Designing a minibinder against AmmeMemoRadiSam system protein A

The target was the bacterial AmmeMemoRadiSam system protein A, or possibly one domain of it.

Target sequence: MLDRSQQICLLNIARNTIEAYLKRKEILEWKVSDPELVICRGVFVSLHKGHQLRGCIGYIQPIEPLYEAVIKMAIAASTQDWRFSPVTMQELDDITIEITVLSELTPIQNISQIEINTHGVQLTIGNHSAVFLPQVAKEQGWNKEELLQYLCRKAGLSDDDWKMPDARLSIFSGQVFGEKKL

Starting binder sequence: MSEERIQEIIEQFKKKYPDAVEVKLIEDFPPMFVIYDADGNEVYNPNVLDADGDPVPLYYEKDLQ

Here is the predicted structure of the unmutated complex.
Amino acid sequence: MLDRSQQICLLNIARNTIEAYLKRKEILEWKVSDPELVICRGVFVSLHKGHQLRGCIGYIQPIEPLYEAVIKMAIAASTQDWRFSPVTMQELDDITIEITVLSELTPIQNISQIEINTHGVQLTIGNHSAVFLPQVAKEQGWNKEELLQYLCRKAGLSDDDWKMPDARLSIFSGQVFGEKKL
Amino acid sequence: MSEERIQEIIEQFKKKYPDAVEVKLIEDFPPMFVIYDADGNEVYNPNVLDADGDPVPLYYEKDLQ
């Protein structure tokens, strides 16, 4: 779990990265020595204008240092979320930044290990894969079995394929933090 | 990043992803790639997700690892 000082560091990195990228097409260099910020982690960067989503992109595999992943996802969320136009400098002051730091994906053997509204779930069978983020099952009113059935459908599979011996289920959680309006 | 290094990365994507017919660099800093199949359709990356948890067609060099 990141403390508030570490959270503010990542939020500042995200904001300054977006500003420098939009203004000058430049990526700032950061010297980050905090062990918790250089550990490899998946991350989402979410941008909102008021209550409206303005962009959100994440990378779920923990293959690069957390602060570097924040840099890349901040650029992607602001400029490469194709559901939205790129963020402009004029609107940047109206945008709030939220970061979700992911745990490692943990393989599970038993669905009792899934906690609704705590865990995101990934299913992989061969070339088929899908993910539901932690909040989805609660928002939909699903129990675990319904979650897994819909996850199979999202992966292009049959409802019970999560029971197959070659099915791989993994869970992850997220720590969500954002910029405070003071 | 040199043009020669970019071309090496593109060839590595084509080797790793059997459906990859075309790989384009769409952003230099950080390097971001899009992959197209034989029909000209974008190939979506299961590791890069939007707010709904749906794959998007963005690839990074780290996806080769």

Nothing was tested at the bench, and every structure and effect on binding described here is a computed prediction.

1. Changing Met32 to Asn, in the binder's second strand, looked like a wash for predicted binding. Methionine had packed against target Gln80, and asparagine hydrogen-bonded to it instead. Elsewhere, binder Lys62 gained packing on target Tyr59 and Glu64, while binder Glu27 and Val34 lost theirs on target Tyr21 and Trp82. Gains and losses may have cancelled, and the starting design remained the running best.

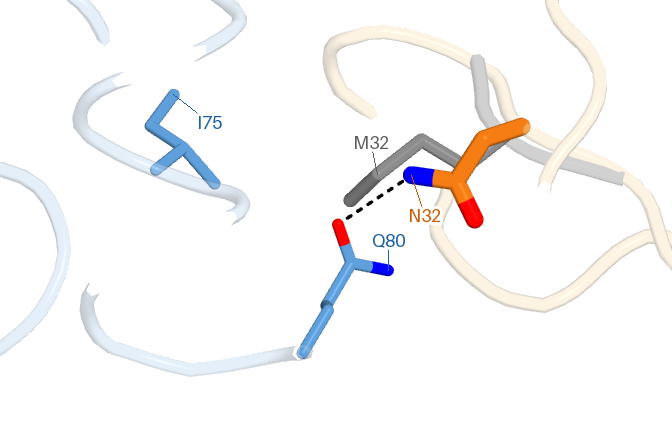
Met32 to Asn near target Ile75 and Gln80, with the old side chain in gray, the new one in orange and the target's residues in blue. In every panel, a dashed line is a polar contact in that particular model; the description keeps to bonds found in a majority of the models.

2. For Glu27 to Phe, in the binder's first strand, the computed verdict was weaker binding. Glutamate had packed against and hydrogen-bonded to target Tyr21, and formed a salt bridge with target Lys25. Phenylalanine packed on target Tyr21 and Ile75 but could make neither polar interaction. The ring apparently did not repay that loss, and it was not kept.

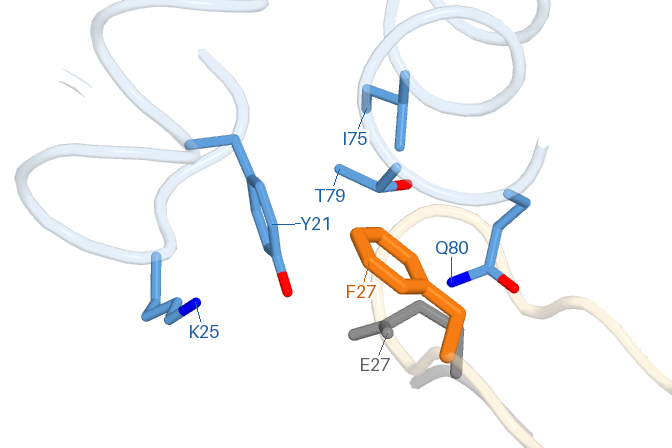
Glu27 to Phe, with target Tyr21, Lys25, Ile75, Thr79 and Gln80.

3. Four loop substitutions, Leu49 to Ala, Ala51 to Ser, Tyr60 to Asp and Asp63 to Leu, together made the binder far weaker in prediction than the running best. Ala49 kept its backbone hydrogen bond to target Gly58 and its packing on target Phe44 and Ile60, but no longer reached target Val131. Ser51 added a hydrogen bond to target Arg83. Asp60 gave up packing on target Tyr59 and Met73 for a hydrogen bond to Tyr59 and a salt bridge with target Lys72, and sat near the like charge of target Glu64. Leu63 left target Tyr59 for target Ile63. Lost packing may have outweighed the new polar contacts, though no single substitution could be blamed. The set was discarded.

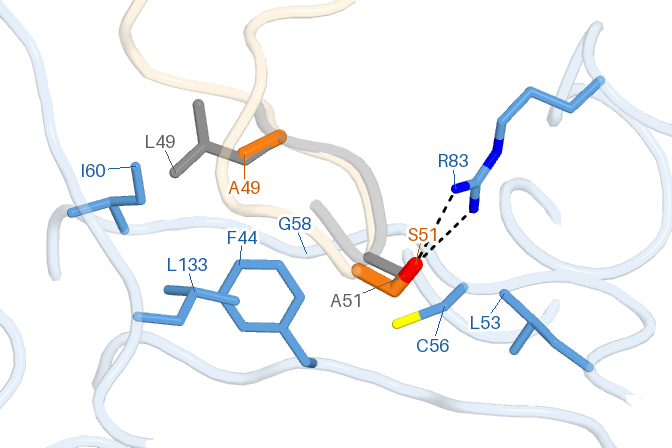
Leu49 to Ala and Ala51 to Ser, with target Phe44, Cys56, Gly58, Ile60 and Arg83.

4. The model suggested that Ala51 to Ser, made alone, enhanced recognition of the target. Serine preserved this loop position's packing on target Cys56, and its hydroxyl added a hydrogen bond to target Arg83. Gaining a polar partner with so little extra bulk probably explained the benefit, which the other substitutions had masked in the previous step. This variant became the running best.

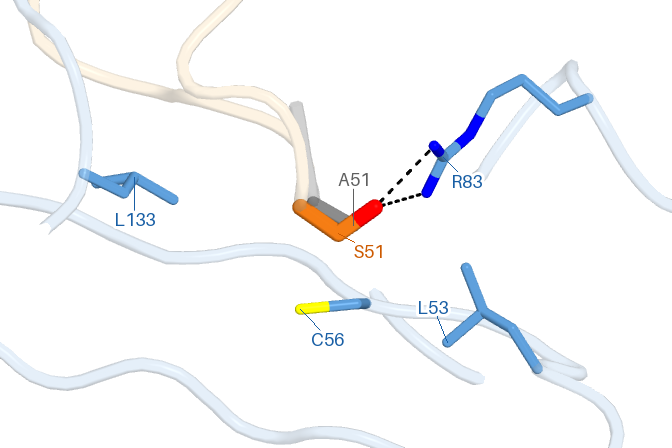
Ala51 to Ser, with target Leu53, Cys56, Arg83 and Leu133.

5. Evaluating Asp50 to Glu, in the same loop, suggested essentially unchanged binding. Both acids packed against target Arg83 and formed a salt bridge with it, while binder Asp52 lost its own bridge to that arginine in the variant. Either side-chain length seemed able to serve the positive charge. The running best kept Asp50.

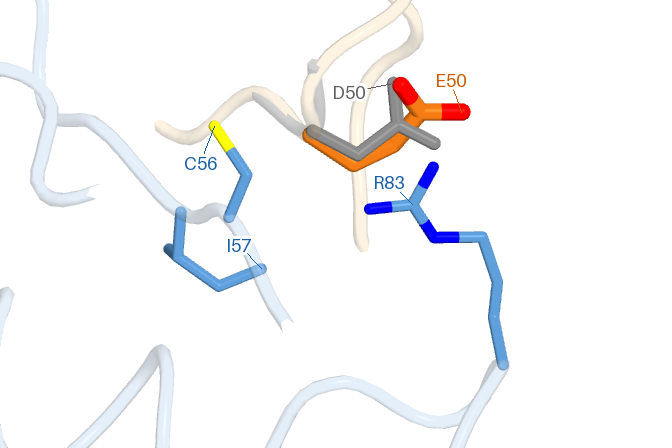
Asp50 to Glu, with target Cys56, Ile57 and Arg83.

6. Glu27 to Met appeared to make little difference to predicted binding. Like phenylalanine, methionine gave up the hydrogen bond to target Tyr21 and the salt bridge with target Lys25, but it packed on target Gln80 as well as Tyr21 and Ile75. A flexible chain may have fitted this surface well enough to offset the loss where a rigid ring had not. Glu27 stayed.

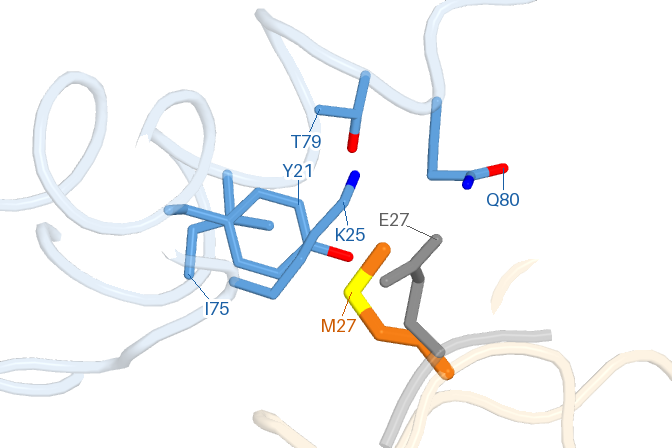
Glu27 to Met, with target Tyr21, Lys25, Ile75, Thr79 and Gln80.

7. Ser51 to Lys was computed to destabilize the complex. Lysine packed on target Leu53 and Cys56 but forfeited the hydrogen bond to target Arg83, and binder Glu27 lost its packing on target Tyr21. A long, positively charged side chain was probably a poor neighbor for the arginine. Serine was retained.

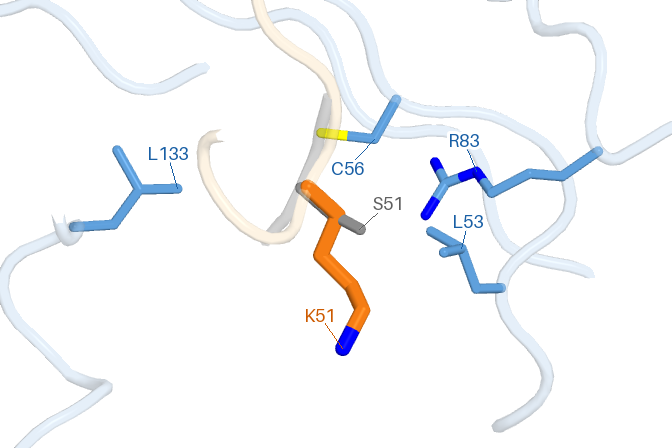
Ser51 to Lys, with target Leu53, Cys56, Arg83 and Leu133.

8. Combining Ile26 to Thr, Glu27 to Tyr, Gly53 to Trp and Asp63 to Ala left the binder far less potent in prediction. The model could not place it reliably on the target, so only the old contacts were informative. Binder Ile26 had packed on target Gln80, Glu27 had engaged target Tyr21 and Lys25, the Gly53 backbone had hydrogen-bonded to target Lys154, and Asp63 had bonded to target Tyr59. Tryptophan might have distorted a loop shaped around glycine, but the effects could not be separated. None was carried forward.

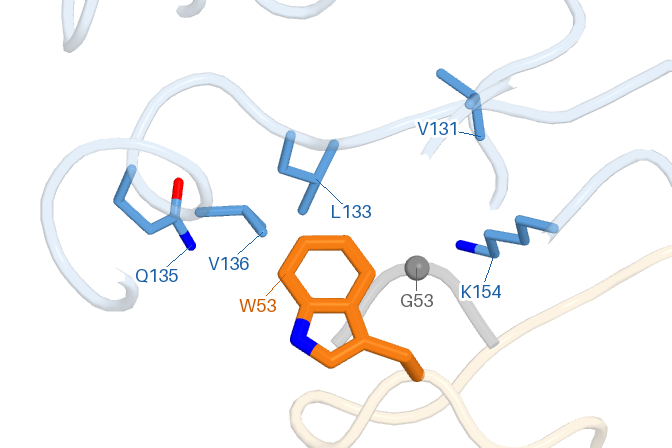
Gly53 to Trp, with target Val131, Leu133, Gln135, Val136 and Lys154.

9. According to the model, Pro46 to Ile severely hindered recognition, leaving no dependable bound arrangement. The proline had only grazed target Ile60, so direct contacts did not explain the loss. Its ring restricts the backbone and may have positioned the following loop, where binder Asn47 and Leu49 made backbone hydrogen bonds to target Ile60 and Gly58. Pro46 was kept.

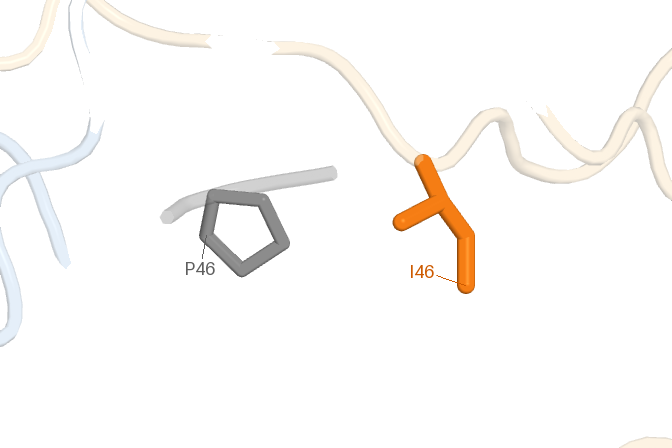
Pro46 to Ile, laid onto the earlier design's pose, with no target residue close enough to be drawn.

10. The calculation for Tyr60 to His pointed to poorer binding. In the binder's last loop, tyrosine had packed against target Tyr59, Lys72 and Met73, whereas histidine made only a glancing contact with Met73. The smaller, more polar ring seemed unable to cover this patch, and new packing between binder Met32 and target Ile75 did not compensate. The running best was unchanged.

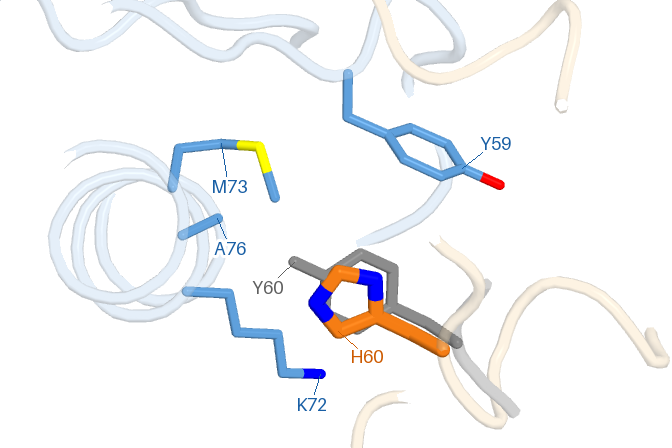
Tyr60 to His, with target Tyr59, Lys72, Met73 and Ala76.

11. Asp63 to Trp, near the binder's C terminus, looked like a large setback for predicted binding. Tryptophan packed on target Tyr59 and Ile63 but lost aspartate's hydrogen bond to Tyr59. Binder Tyr60 also stopped packing on that tyrosine, although binder Glu27 gained a hydrogen bond to target Gln80. The bulky indole may thus have cost both a polar contact and a neighbor's fit. It was rejected.

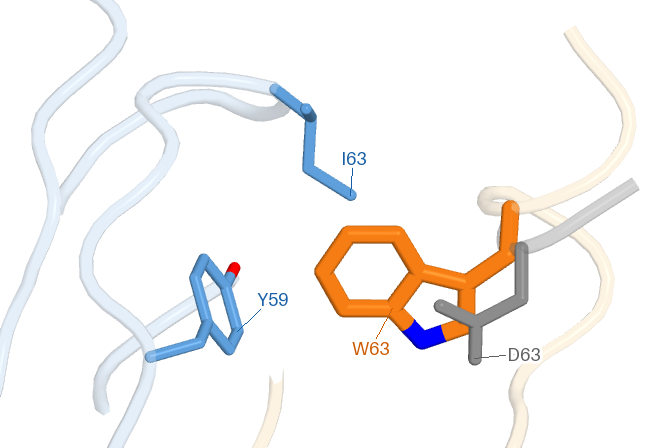
Asp63 to Trp, with target Tyr59 and Ile63.

12. The computed verdict on Phe29 to Pro, in the loop between the binder's first two strands, was stronger binding. Proline still packed on target Ile27, and the backbone at this position now hydrogen-bonded to target Tyr21. Binder Pro30 and Leu58 lost their packing on target Lys72 and Gln80, respectively. Proline may have fixed the turn in a shape that presented its carbonyl to the tyrosine. The variant, carrying Pro29 and Ser51, became the running best.

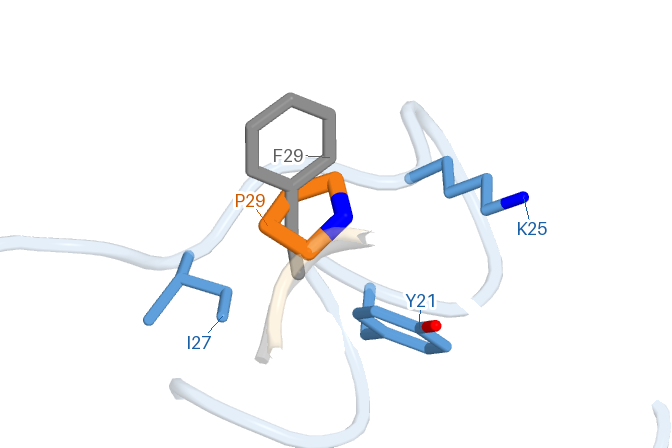
Phe29 to Pro, with target Tyr21, Lys25 and Ile27.

13. Together, Ile26 to Pro, Glu27 to Met, Leu58 to Asp and Tyr60 to Pro were predicted to make the binder much less potent, with no reliable placement on the target. Binder Ile26 had lightly brushed target Gln80 and Trp82, and Leu58 target Ala76 and Gln80. Binder Glu27 had made polar contacts with target Tyr21, Lys25 and Gln80, and Tyr60 had covered target Tyr59, Lys72 and Met73. Since Met27 had been tolerated in an earlier background, suspicion fell on the proline in a strand, the charge in place of leucine and the missing ring. The set was dropped.

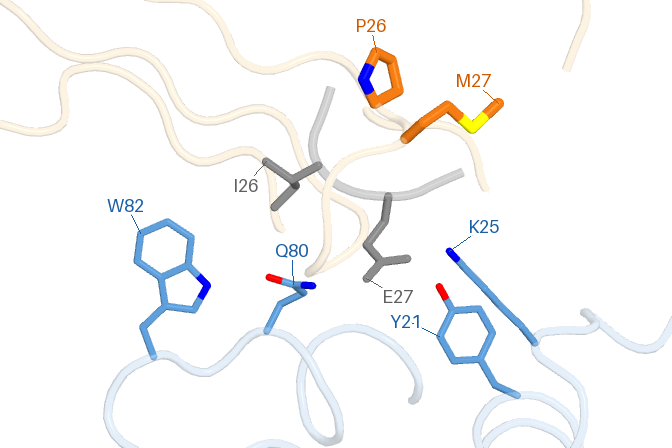
Glu27 to Met and Ile26 to Pro, laid onto the earlier design's pose, with target Tyr21, Lys25, Gln80 and Trp82.

14. The model suggested that Glu42 to Pro, Asp50 to Glu, Ser51 to Ala and Tyr60 to Phe jointly enhanced recognition. Among these loop residues, Pro42 gave up glutamate's packing on target Trp82, Glu50 kept the salt bridge with target Arg83, and Ala51 stayed on target Cys56 without serine's hydrogen bond. Phe60 retained the packing on target Tyr59, Lys72 and Met73, implying that the hydroxyl was dispensable. Elsewhere, binder Met32 gained packing on target Ile75 and Ala76, binder Pro30 regained target Lys72, and binder Lys62 no longer sat near that lysine's like charge. Better seating against the target helix may have helped, but no one substitution could be credited. All four entered the running best.

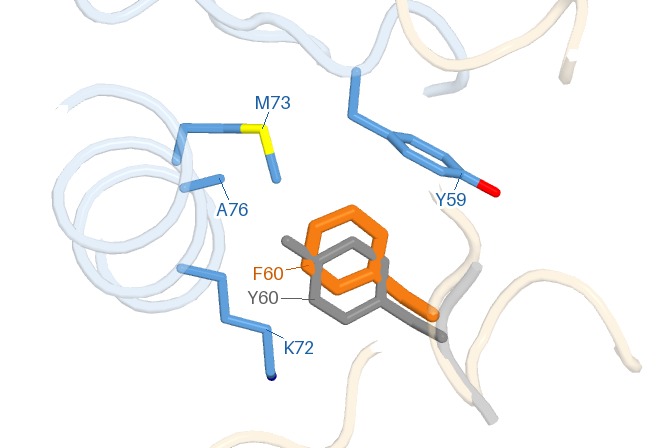
Tyr60 to Phe, with target Tyr59, Lys72, Met73 and Ala76.

15. Evaluating Leu58 to Gln suggested far poorer binding. This loop leucine had packed on target Gln80, and glutamine instead hydrogen-bonded to that residue's backbone. Binder Glu27 lost its own hydrogen bond to Gln80, while binder Val56 gained packing on target Ile57. These modest shifts did not fully explain so large a loss, although the site may have needed a nonpolar side chain. Leu58 stayed.

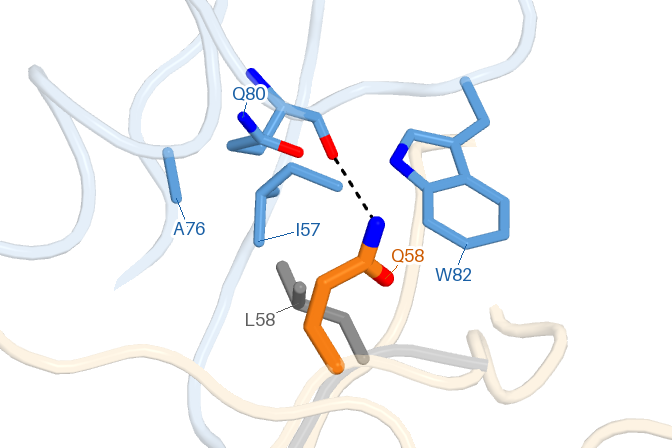
Leu58 to Gln, with target Ile57, Ala76, Gln80 and Trp82.

16. The combination of Asn47 to Ser, Ala51 to Val, Lys62 to Met and Gln65 to Leu looked much worse in prediction and yielded no trustworthy complex. Binder Asn47 had packed on target Tyr59 and Gln61 and hydrogen-bonded to Gln61, and Ala51 had rested on target Cys56. Binder Lys62 had packed on target Tyr59, Ile63 and Glu64, forming a salt bridge with the last, while Gln65 had only skimmed Ile63. Methionine could not keep that bridge, and branched valine may have been crowded, but the cause was not isolated. The running best stood.

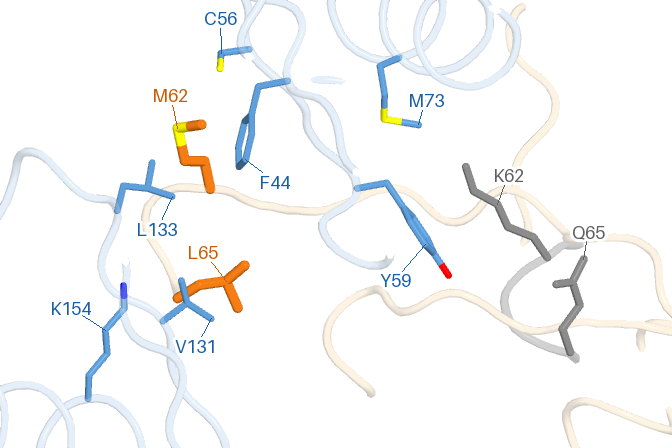
Lys62 to Met and Gln65 to Leu, laid onto the earlier design's pose, with target residues including Tyr59 and Met73.

17. Val56 to Thr was computed to be neutral for binding. These similarly shaped side chains both made only slight contact with target Ile57, which probably left this loop position indifferent to a hydroxyl. Binder Leu58 gained packing on Ile57, and binder Asn47 lost its hydrogen bond to target Gln61. Valine was retained.

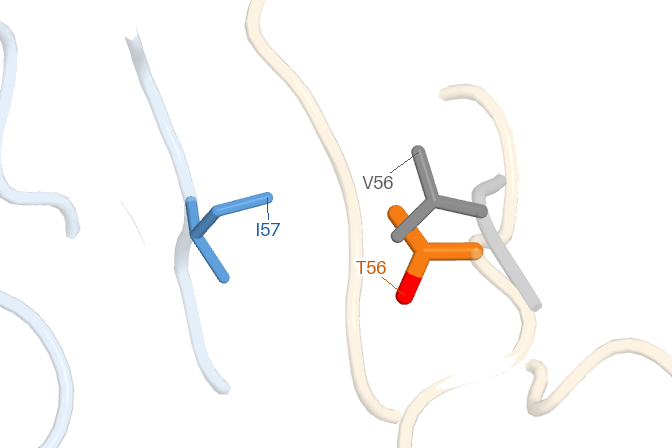
Val56 to Thr, with target Ile57.

18. Val34 to Leu, Val48 to Leu, Ala51 to Met and Gln65 to Trp together left the binder far weaker in prediction, with its position on the target uncertain. Binder Val34, in the second strand, had packed on target Trp82. In the loops, binder Val48 had packed on target Tyr59, Ala51 on target Cys56, and Gln65 had just reached target Ile63. Every replacement was larger, so crowding was plausible, though it could not be traced to one site. None was kept.

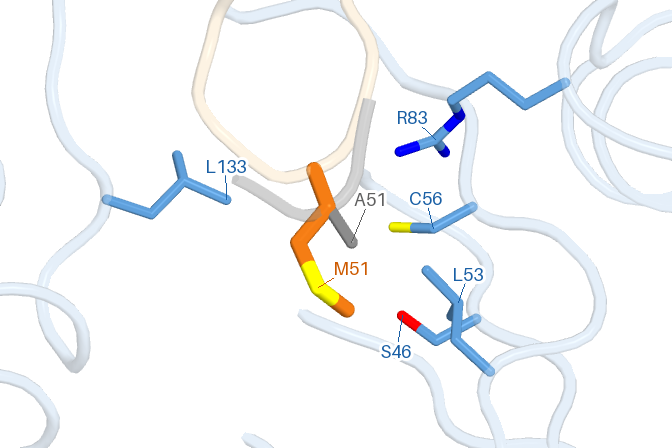
Ala51 to Met, with target Ser46, Leu53, Cys56, Arg83 and Leu133.

The best design overall came from step 14. It differed from the start by Phe29 to Pro, Glu42 to Pro, Asp50 to Glu and Tyr60 to Phe, with position 51 back at alanine. It was predicted to bind far better than the starting design, through a confidently modelled interface.

Final binder sequence: MSEERIQEIIEQFKKKYPDAVEVKLIEDPPPMFVIYDADGNPVYNPNVLEADGDPVPLYFEKDLQ

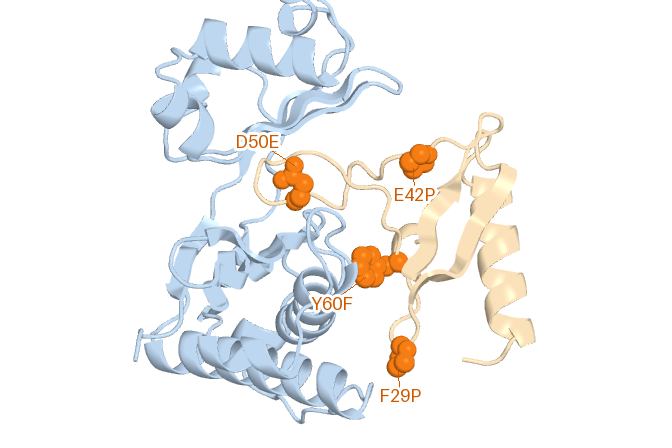
The whole final complex, with the target in pale blue, the binder in pale orange and the side chains that differ from the start as orange spheres.

The predictions favored a binder whose central loop lay along the target's strand, with backbone hydrogen bonds from binder Asn47 and Leu49 to target Ile60 and Gly58. Leu49 also packed on target Phe44, Ile60 and Val131, and the preceding Pro46 appeared necessary despite its slight contact. Near target Cys56 and Arg83, they favored an acid at binder position 50 and a small residue, serine or alanine, at 51. Binder Gly53 and Asp54 engaged target Lys154, though neither was tested alone.

Around target Tyr59, Lys72 and Met73, the predictions favored tyrosine or phenylalanine at binder position 60 and aspartate at 63, with binder Lys62 pairing with target Glu64. Near target Gln80 they favored leucine at 58, while 32 accepted methionine or asparagine. Beside target Tyr21 they favored proline at 29 and glutamate or flexible methionine at 27. They argued against phenylalanine at 27, isoleucine at 46, lysine at 51, glutamine at 58, histidine at 60 and tryptophan at 63. In general, they favored keeping the loop's shape and its nonpolar packing over adding bulk or trading that packing for a new polar contact.